The target is TsaE, a tRNA threonylcarbamoyladenosine biosynthesis protein from Alphaproteobacteria, and the binder is a nanobody. All structures and binding effects here are computed estimates, untested by experiment.

Target sequence: METWGASELAGEAETAAAARRLAPLLRPGDCLLLSGEIGAGKSTFARALIRAALGDEEAEVPSPTFTLVQPYAAPVAEIWHADLYRLGDPGEVAELGLWEALEDGAICLIEWPERLEGSTPVGALHLHLQAGEHAHRLALSGPQAWRDRLEAAFDPV

Starting nanobody: QVQLQESGGGLVQAGGSLRLSCTYSGQISSIIQLGWFRQAPGKERETVATIITRTSFPQYADAVKGRFTISRDNAKDTVYLEMNSLKPEDTAVYYCASQSRGSGGGDFNNWGQGTQVTVSS

The predicted pose of the binder on its target:
């Protein structure tokens, strides 16, 4: 899959703003794969996206330090935030229930999707954050339906 | 608006088993996750196990994985914690809690009063 979108994000505020622009475009059954190194802004992006989808900028979005998955009840759908950094055995993926939840209409937001070892949903949006010296970079890839949805919603000024 | 009542605590020998029950009532259709937590004297409350209601997906703290099982009975509006191979370090007050729709994000916002589990050596 080729990158068809890219943005520079000058700091945490810009990372959060990008997530807030994406939130109203979410639909039941969407899967978002958020990749990047530690410090690239993944948690900032995920927290902002969840808060925007909830309509509550003060919502608690805890770091999943003891659990792999945390659900949120957004008006659009239940959002399952998964952080797979601590996934110990690739076979554990089936036990997470992510694909069952996705088929049932939940939205899955998955950090560290590399732990899935290529077993990702066909229709997923891939979001890659890269840390740079002066700014972070957000790169987007995924099926044409996602590209069409994002281009229709974003004003290219 | 969700009420939770724990039962099944008690005194048990190390290596023994115990099953905790928690009945929930009120706005139960709003519940998206249930959990068991524990607090030992002088320690902070910690997560033991959670279950996401959409799929009955269980999650466990490392300290209890393989020994404890969380489960639900939807017909009885009850969540259970089966505790096997109990150790003295499992001694704590065990709390049942729920995360409901319309709460402030990912927090558990309804709590029971707790049930004491004591594991003697």
């Amino acid at each position: 899959m080729e990158t068809w979108g890219a943005s520079e994000l000058a700091g945490e505020a810009e990372t959060a703003a990008a997530a807030r622009r994406l939130a109203p475009l979410l639909r039941p059954g969407d899967c978002l794969l958020l990749s990047g190194e530690i410090g690239a802004g993944k948690s900032t992006f995920a927290r902002a996206l969840i808060r925007a989808a909830l309509g509550d900028e003060e919502a608690e979005v805890p770091s999943p330090t003891f659990t792999l998955v945390q659900p949120y009840a957004a008006p659009v759908a239940e959002i399952w935030h998964a952080d797979l950094y601590r996934l110990g055995d690739p076979g554990e993926v089936a036990e997470l229930g992510l694909w069952e939840a996705l088929e049932d209409g939940a939205i899955c937001l998955i950090e560290w999707p590399e732990r899935l070892e290529g077993s990702t949903p066909v229709g997923a949006l891939h979001l890659h954050l890269q840390a740079g010296e002066h700014a972070h970079r957000l790169a987007l890839s995924g099926p044409q339906a996602w590209r069409d949805r994002l281009e229709a919603a974003f004003d290219p000024v | 608006q969700v009420q939770l009542q724990e039962s099944g605590g008690g005194l048990v020998q190390a290596g023994g088993s115990l099953r905790l029950s928690c009945t929930y009532s009120g706005q139960i259709s709003s519940i998206i996750q249930l959990g068991w937590f524990r607090q030992a004297p002088g320690k902070e409350r910690e997560t033991v196990a959670t279950i996401i209601t959409r799929t009955s997906f269980p999650q466990y703290a490392d300290a209890v994985k393989g020994r404890f099982t969380i489960s639900r009975d939807n017909a009885k509006d009850t969540v259970y914690l089966e505790m096997n191979s109990l150790k003295p370090e499992d001694t704590a007050v065990y709390y049942c809690a729920s995360q409901s729709r319309g709460s402030g994000g990912g927090d558990f916002n309804n709590w029971g009063q707790g049930t004491q589990v004591t594991v003697s050596s």

Residues are numbered sequentially along each chain, not by an antibody scheme. The nanobody's CDR1 and CDR2 lie across target strands bearing Val69, Pro71 and Trp80, while CDR3 reaches the loop around the target's Glu60. Each variant is compared with the parent sequence, meaning the best design so far.

Does Q59W, in CDR2, reduce how well the binder holds onto the target?

Result: Yes, the predicted hold is greatly reduced. The binder's Gln59 rests against the target's Thr67 and Val69 and hydrogen-bonds to the backbone of Leu68 and Val69. With tryptophan, no reliable binding arrangement emerges, perhaps because a bulky ring cannot reproduce those bonds. The swap is dropped.

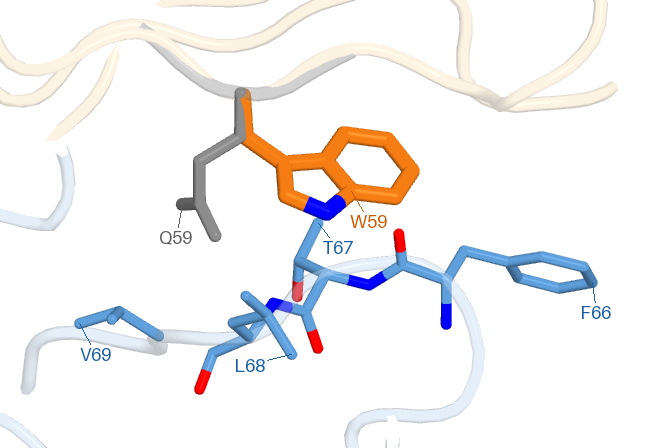
Q59W laid onto the earlier pose near target Thr67, Leu68 and Val69, with the old side chain gray, the new one orange and target residues blue. Each close-up shows one of several predicted models, with close polar atoms joined by dashes; the discussion ignores those that don't recur across predictions.

Up, down or flat: how does pairing I32A in CDR1 with G105V in CDR3 affect binding?

Result: Far down, in the prediction. The binder's Ile32 lies against the target's Pro71, Tyr72 and Ala73, while its Gly105 only grazes the target. The variant has no dependable pose and is discarded. Alanine may cover too little or valine may crowd the loop, but the effects cannot be separated.

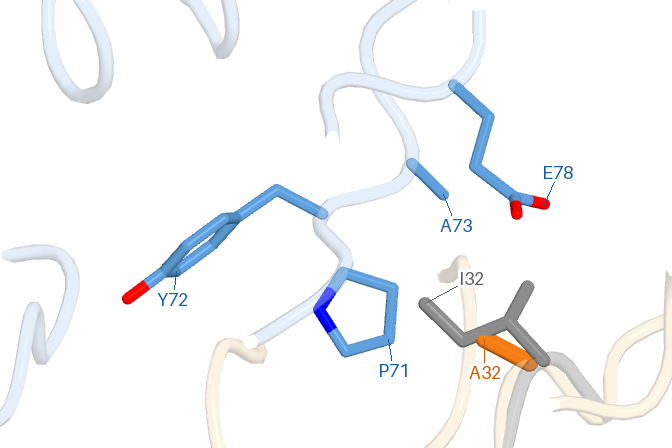
I32A laid onto the earlier pose beside target Pro71, Tyr72, Ala73 and Glu78.

Would you expect R54V, in CDR2, to loosen the hold?

Result: Yes, the modeled hold loosens drastically. The binder's Arg54 lies along the target's Trp80 and Ala101 and forms salt bridges with Glu78 and Asp104. Valine has neither the reach nor the charge, which probably explains why the variant finds no convincing position. Arginine stays.

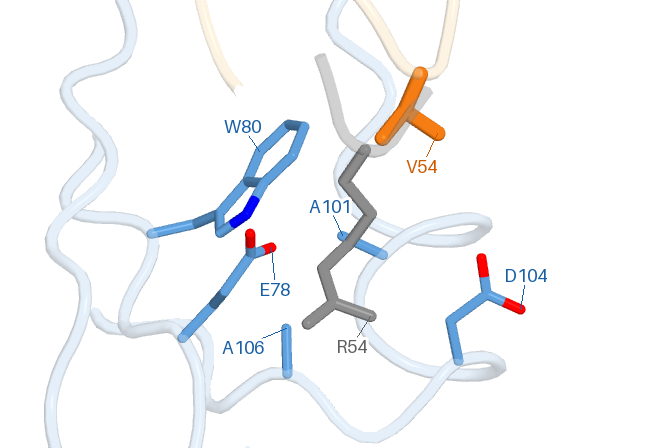
R54V among target Glu78, Trp80, Ala101 and Asp104.

Is binding impaired by S100T together with G104R, both in CDR3?

Result: Not at all; predicted binding is enhanced. Binder position 100 makes no lasting target contact as serine or threonine. At 104, glycine offers a backbone hydrogen bond to the target's Glu60, whereas arginine forms salt bridges with its Asp56 and Glu58. Charge pairing is a plausible cause, though the swaps arrive together. Both enter the parent sequence.

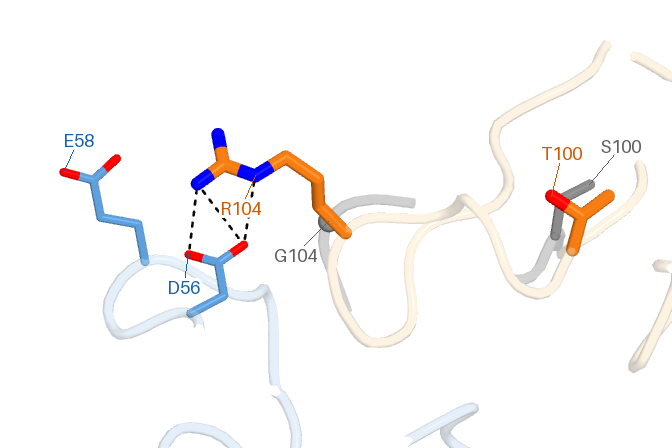
G104R and S100T, shown with target Asp56 and Glu58.

What verdict describes the binding consequence of Q59Y?

Result: Decline, and a steep one by prediction. Tyrosine replaces the binder glutamine that bonds to the target's backbone, and the pose becomes uncertain. With both aromatic swaps faring badly, this spot seems to need a slim polar side chain. The parent sequence keeps Gln59.

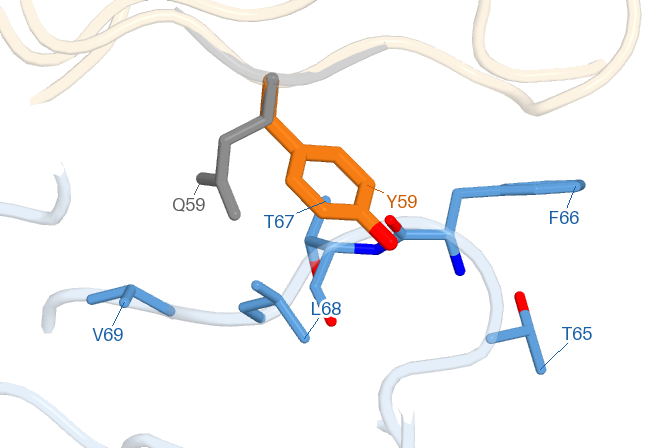
Q59Y laid onto the earlier pose near target Thr67, Leu68 and Val69.

Does R54N with G106P, in CDR2 and CDR3, hurt or help binding?

Result: It hurts predicted binding severely. Asparagine is short and neutral, unlike the binder's Arg54. The binder's Gly106 uses its backbone to hydrogen-bond with the target's Glu60 and Gln70, and proline would stiffen that backbone and remove its amide hydrogen. Either swap could account for the lack of a credible pose, and neither is kept.

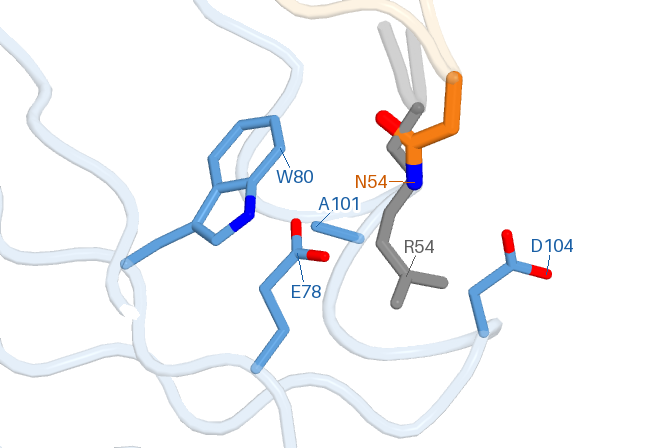
R54N laid onto the earlier pose near target Glu78, Trp80 and Asp104.

Does I52V, in CDR2, reduce the binder's hold?

Result: Yes, the computed hold is reduced. The binder's Ile52 nestles against the target's Val69, Pro71 and Trp80. Valine, one carbon smaller, keeps Pro71 and Trp80 but loses Val69, suggesting that this hydrophobic patch needs fuller coverage. Isoleucine remains.

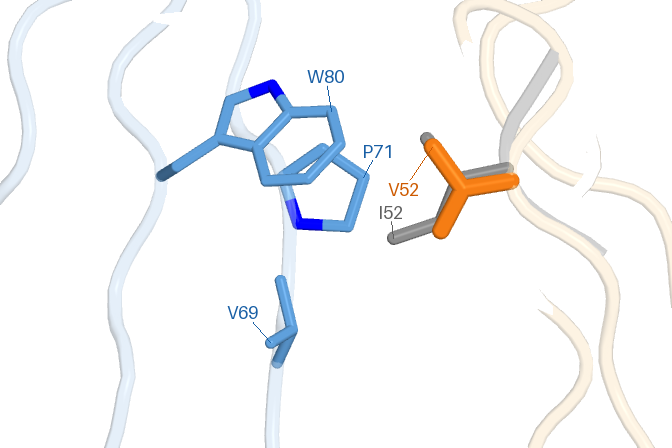
I52V against target Val69, Pro71 and Trp80.

Up, down or flat: where does R54G with R101Y, in CDR2 and CDR3, take binding?

Result: Sharply down, as modeled. Both binder arginines form salt bridges with the target's Glu78, and Arg101 also touches its Ala73. With glycine and tyrosine, no trustworthy pose appears. Losing Arg54 might suffice, given R54V, so tyrosine's share is unknown. Both swaps are set aside.

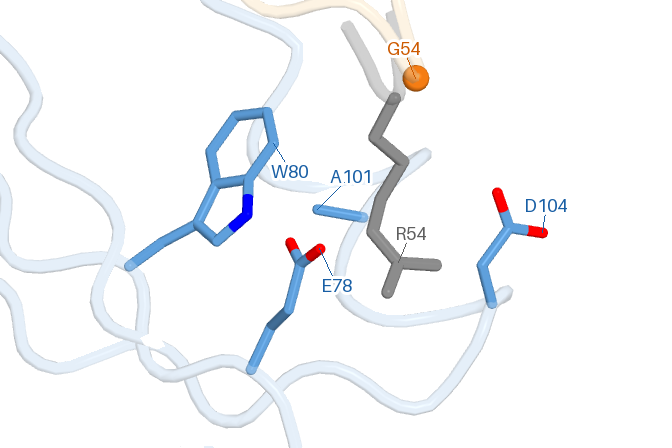
R54G near target Glu78, Trp80, Ala101 and Asp104.

Would you expect R104L, in CDR3, to loosen the hold?

Result: Yes, the predicted hold is far looser. The binder's salt bridges to target Asp56 and Glu58 vanish, and leucine merely brushes the target's Leu54. Elsewhere, binder Phe57 loses target Val69, and binder Ala61 loses target Phe66. This single swap supports the idea that the acidic loop favors a positive partner. Arg104 is retained.

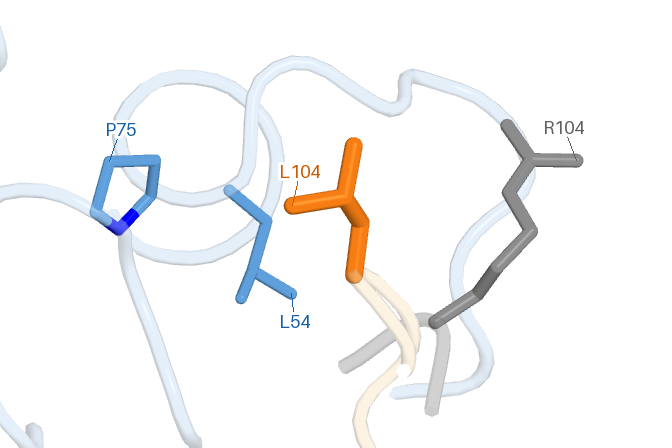
R104L near target Leu54 and Pro75, with the old binder laid onto the new pose.

Is binding impaired by Q33V, in CDR1?

Result: Yes, it is predicted to be impaired. Valine touches the target's Pro71 just as glutamine does, but other contacts change. The binder's Ile32 loses target Tyr72, and its Phe57 and Gln59 lose target Val69, although Gln59 gains target Phe66. The branched side chain may subtly alter how the loops sit. Gln33 stays.

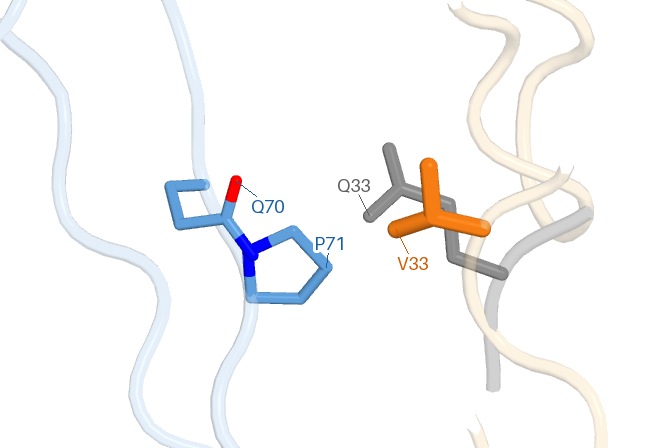
Q33V beside target Gln70 and Pro71.

What is the binding consequence of R101K, in CDR3?

Result: Negligible, with predicted binding about the same. Lysine keeps the contact with the target's Ala73 but lacks arginine's salt bridge to Glu78, so that particular bridge appears dispensable. The parent sequence is unchanged.

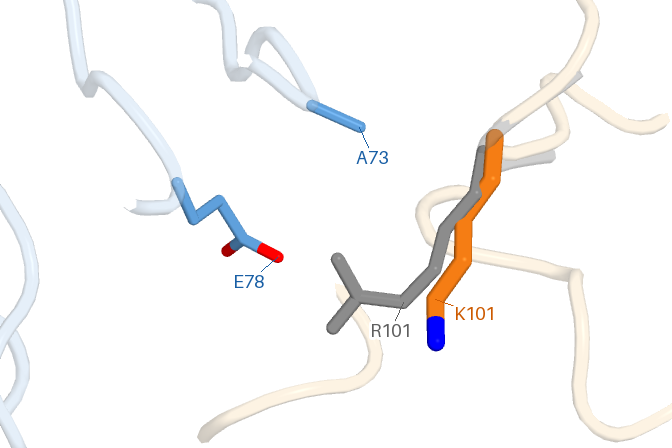
R101K near target Ala73 and Glu78.

Does R101M hurt or help binding?

Result: It hurts, according to the prediction. Like lysine, methionine touches the target's Ala73 without bridging to Glu78, so direct contacts do not explain the difference. Positive charge near this acidic surface may be useful even without a close pairing. Arg101 stays.

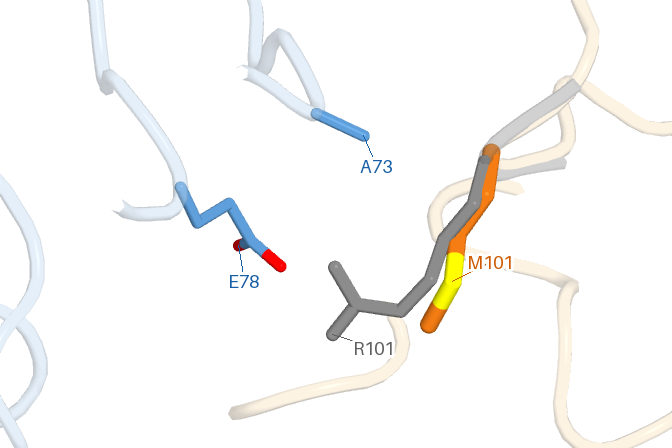
R101M near target Ala73 and Glu78.

Does I32F with R54K, in CDR1 and CDR2, reduce the hold?

Result: Yes, the modeled hold is weaker. The nanobody shifts, and its Phe32 occupies the target's Val69, Pro71 and Trp80 patch, while its Ile52 loses Pro71 and Trp80. Binder Lys54 pairs with target Glu100 instead of Glu78 and Asp104. New contacts from the binder's Gln33 and Thr50 apparently do not compensate. Neither swap can be blamed alone, and both are dropped.

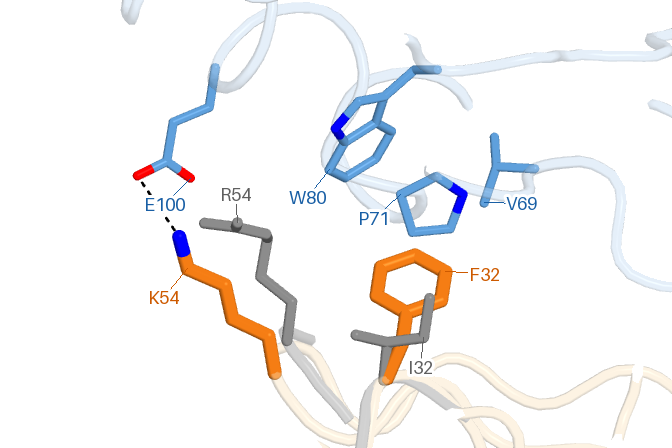
I32F and R54K with target Val69, Pro71, Trp80 and Glu100, the old binder laid onto the new pose.

Up, down or flat: how does I32L, in CDR1, affect binding?

Result: Up, in the prediction. In the parent sequence, Ile32 touches the target's Pro71, Tyr72, Ala73 and Glu78, whereas leucine keeps only Pro71 and Tyr72. Binder Phe57 and Gln59 also stop resting on target Val69, and binder Gly106 loses its bond to target Gln70. These contacts do not explain the gain, though leucine's different branching may fit more comfortably. Leu32 joins the parent sequence.

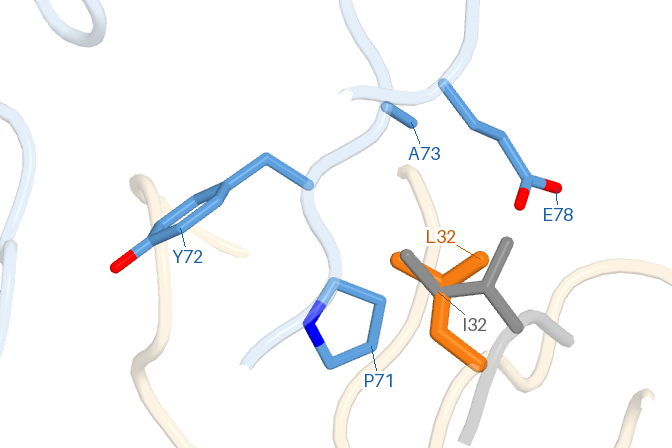
I32L beside target Pro71, Tyr72, Ala73 and Glu78.

Would you expect D107V with F108P, both in CDR3, to loosen the hold?

Result: No, the predicted hold is essentially unchanged. The binder's Asp107 sits close to the like-charged target Glu60. Valine removes that pairing and touches both Glu60 and Pro62, while binder position 108 has no persistent target contact either way. Binder Gly106 regains target Gln70, but binder Gln33 loses target Pro71. Gains and losses may cancel, and neither swap is adopted.

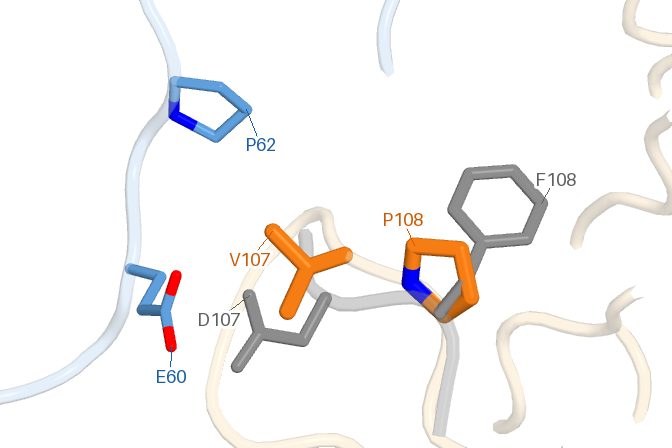
D107V and F108P, shown with target Glu60 and Pro62.

Is binding impaired by G105A, in CDR3?

Result: Yes, computed binding is impaired. Glycine only skims the target's Leu54, Ala59, Glu60 and Tyr72, while alanine presses against Tyr72. The binder's Arg54 and Phe57 gain contacts, but its Leu32 loses target Tyr72, its Thr55 loses target Trp80, and its Gln99 loses a hydrogen bond to target Gln70. Even a methyl group may crowd this spot, so glycine is kept.

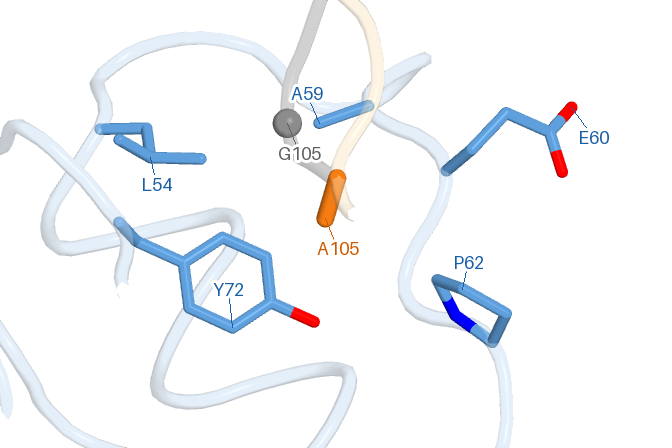
G105A among target Leu54, Ala59, Glu60, Pro62 and Tyr72.

The best design overall carries I32L, S100T and G104R. It is predicted to bind better than the starting nanobody, and its interface is modeled with confidence.

Final sequence: QVQLQESGGGLVQAGGSLRLSCTYSGQISSILQLGWFRQAPGKERETVATIITRTSFPQYADAVKGRFTISRDNAKDTVYLEMNSLKPEDTAVYYCASQTRGSRGGDFNNWGQGTQVTVSS

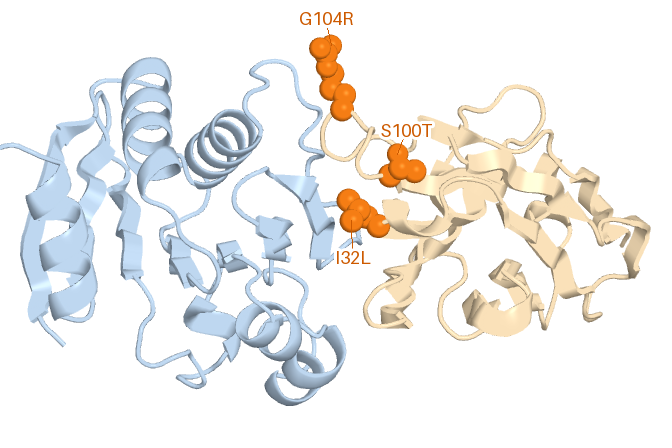
The whole final complex, with the target pale blue, the binder pale orange and side chains that differ from the start as orange spheres.

The predictions favor a binder that covers this target's hydrophobic strands and meets the surrounding acids with positive charge. Binder Arg54 pairs with target Glu78 and Asp104, and binder Arg104 with target Asp56 and Glu58. At binder position 101, arginine or lysine serves. The binder's Ile52 covers the target's Val69 and Trp80, and its Leu32 and Gln33 meet Pro71. Binder Gln59 supplies hydrogen bonds to the target backbone at Leu68 and Val69.

In the binder, the predictions argue against aromatic rings at 59, valine at 33 or 52, neutral replacements for those arginines, and added bulk at Gly105. Gly106 is sensibly left in place for its backbone bond to the target's Glu60, although it is never swapped alone.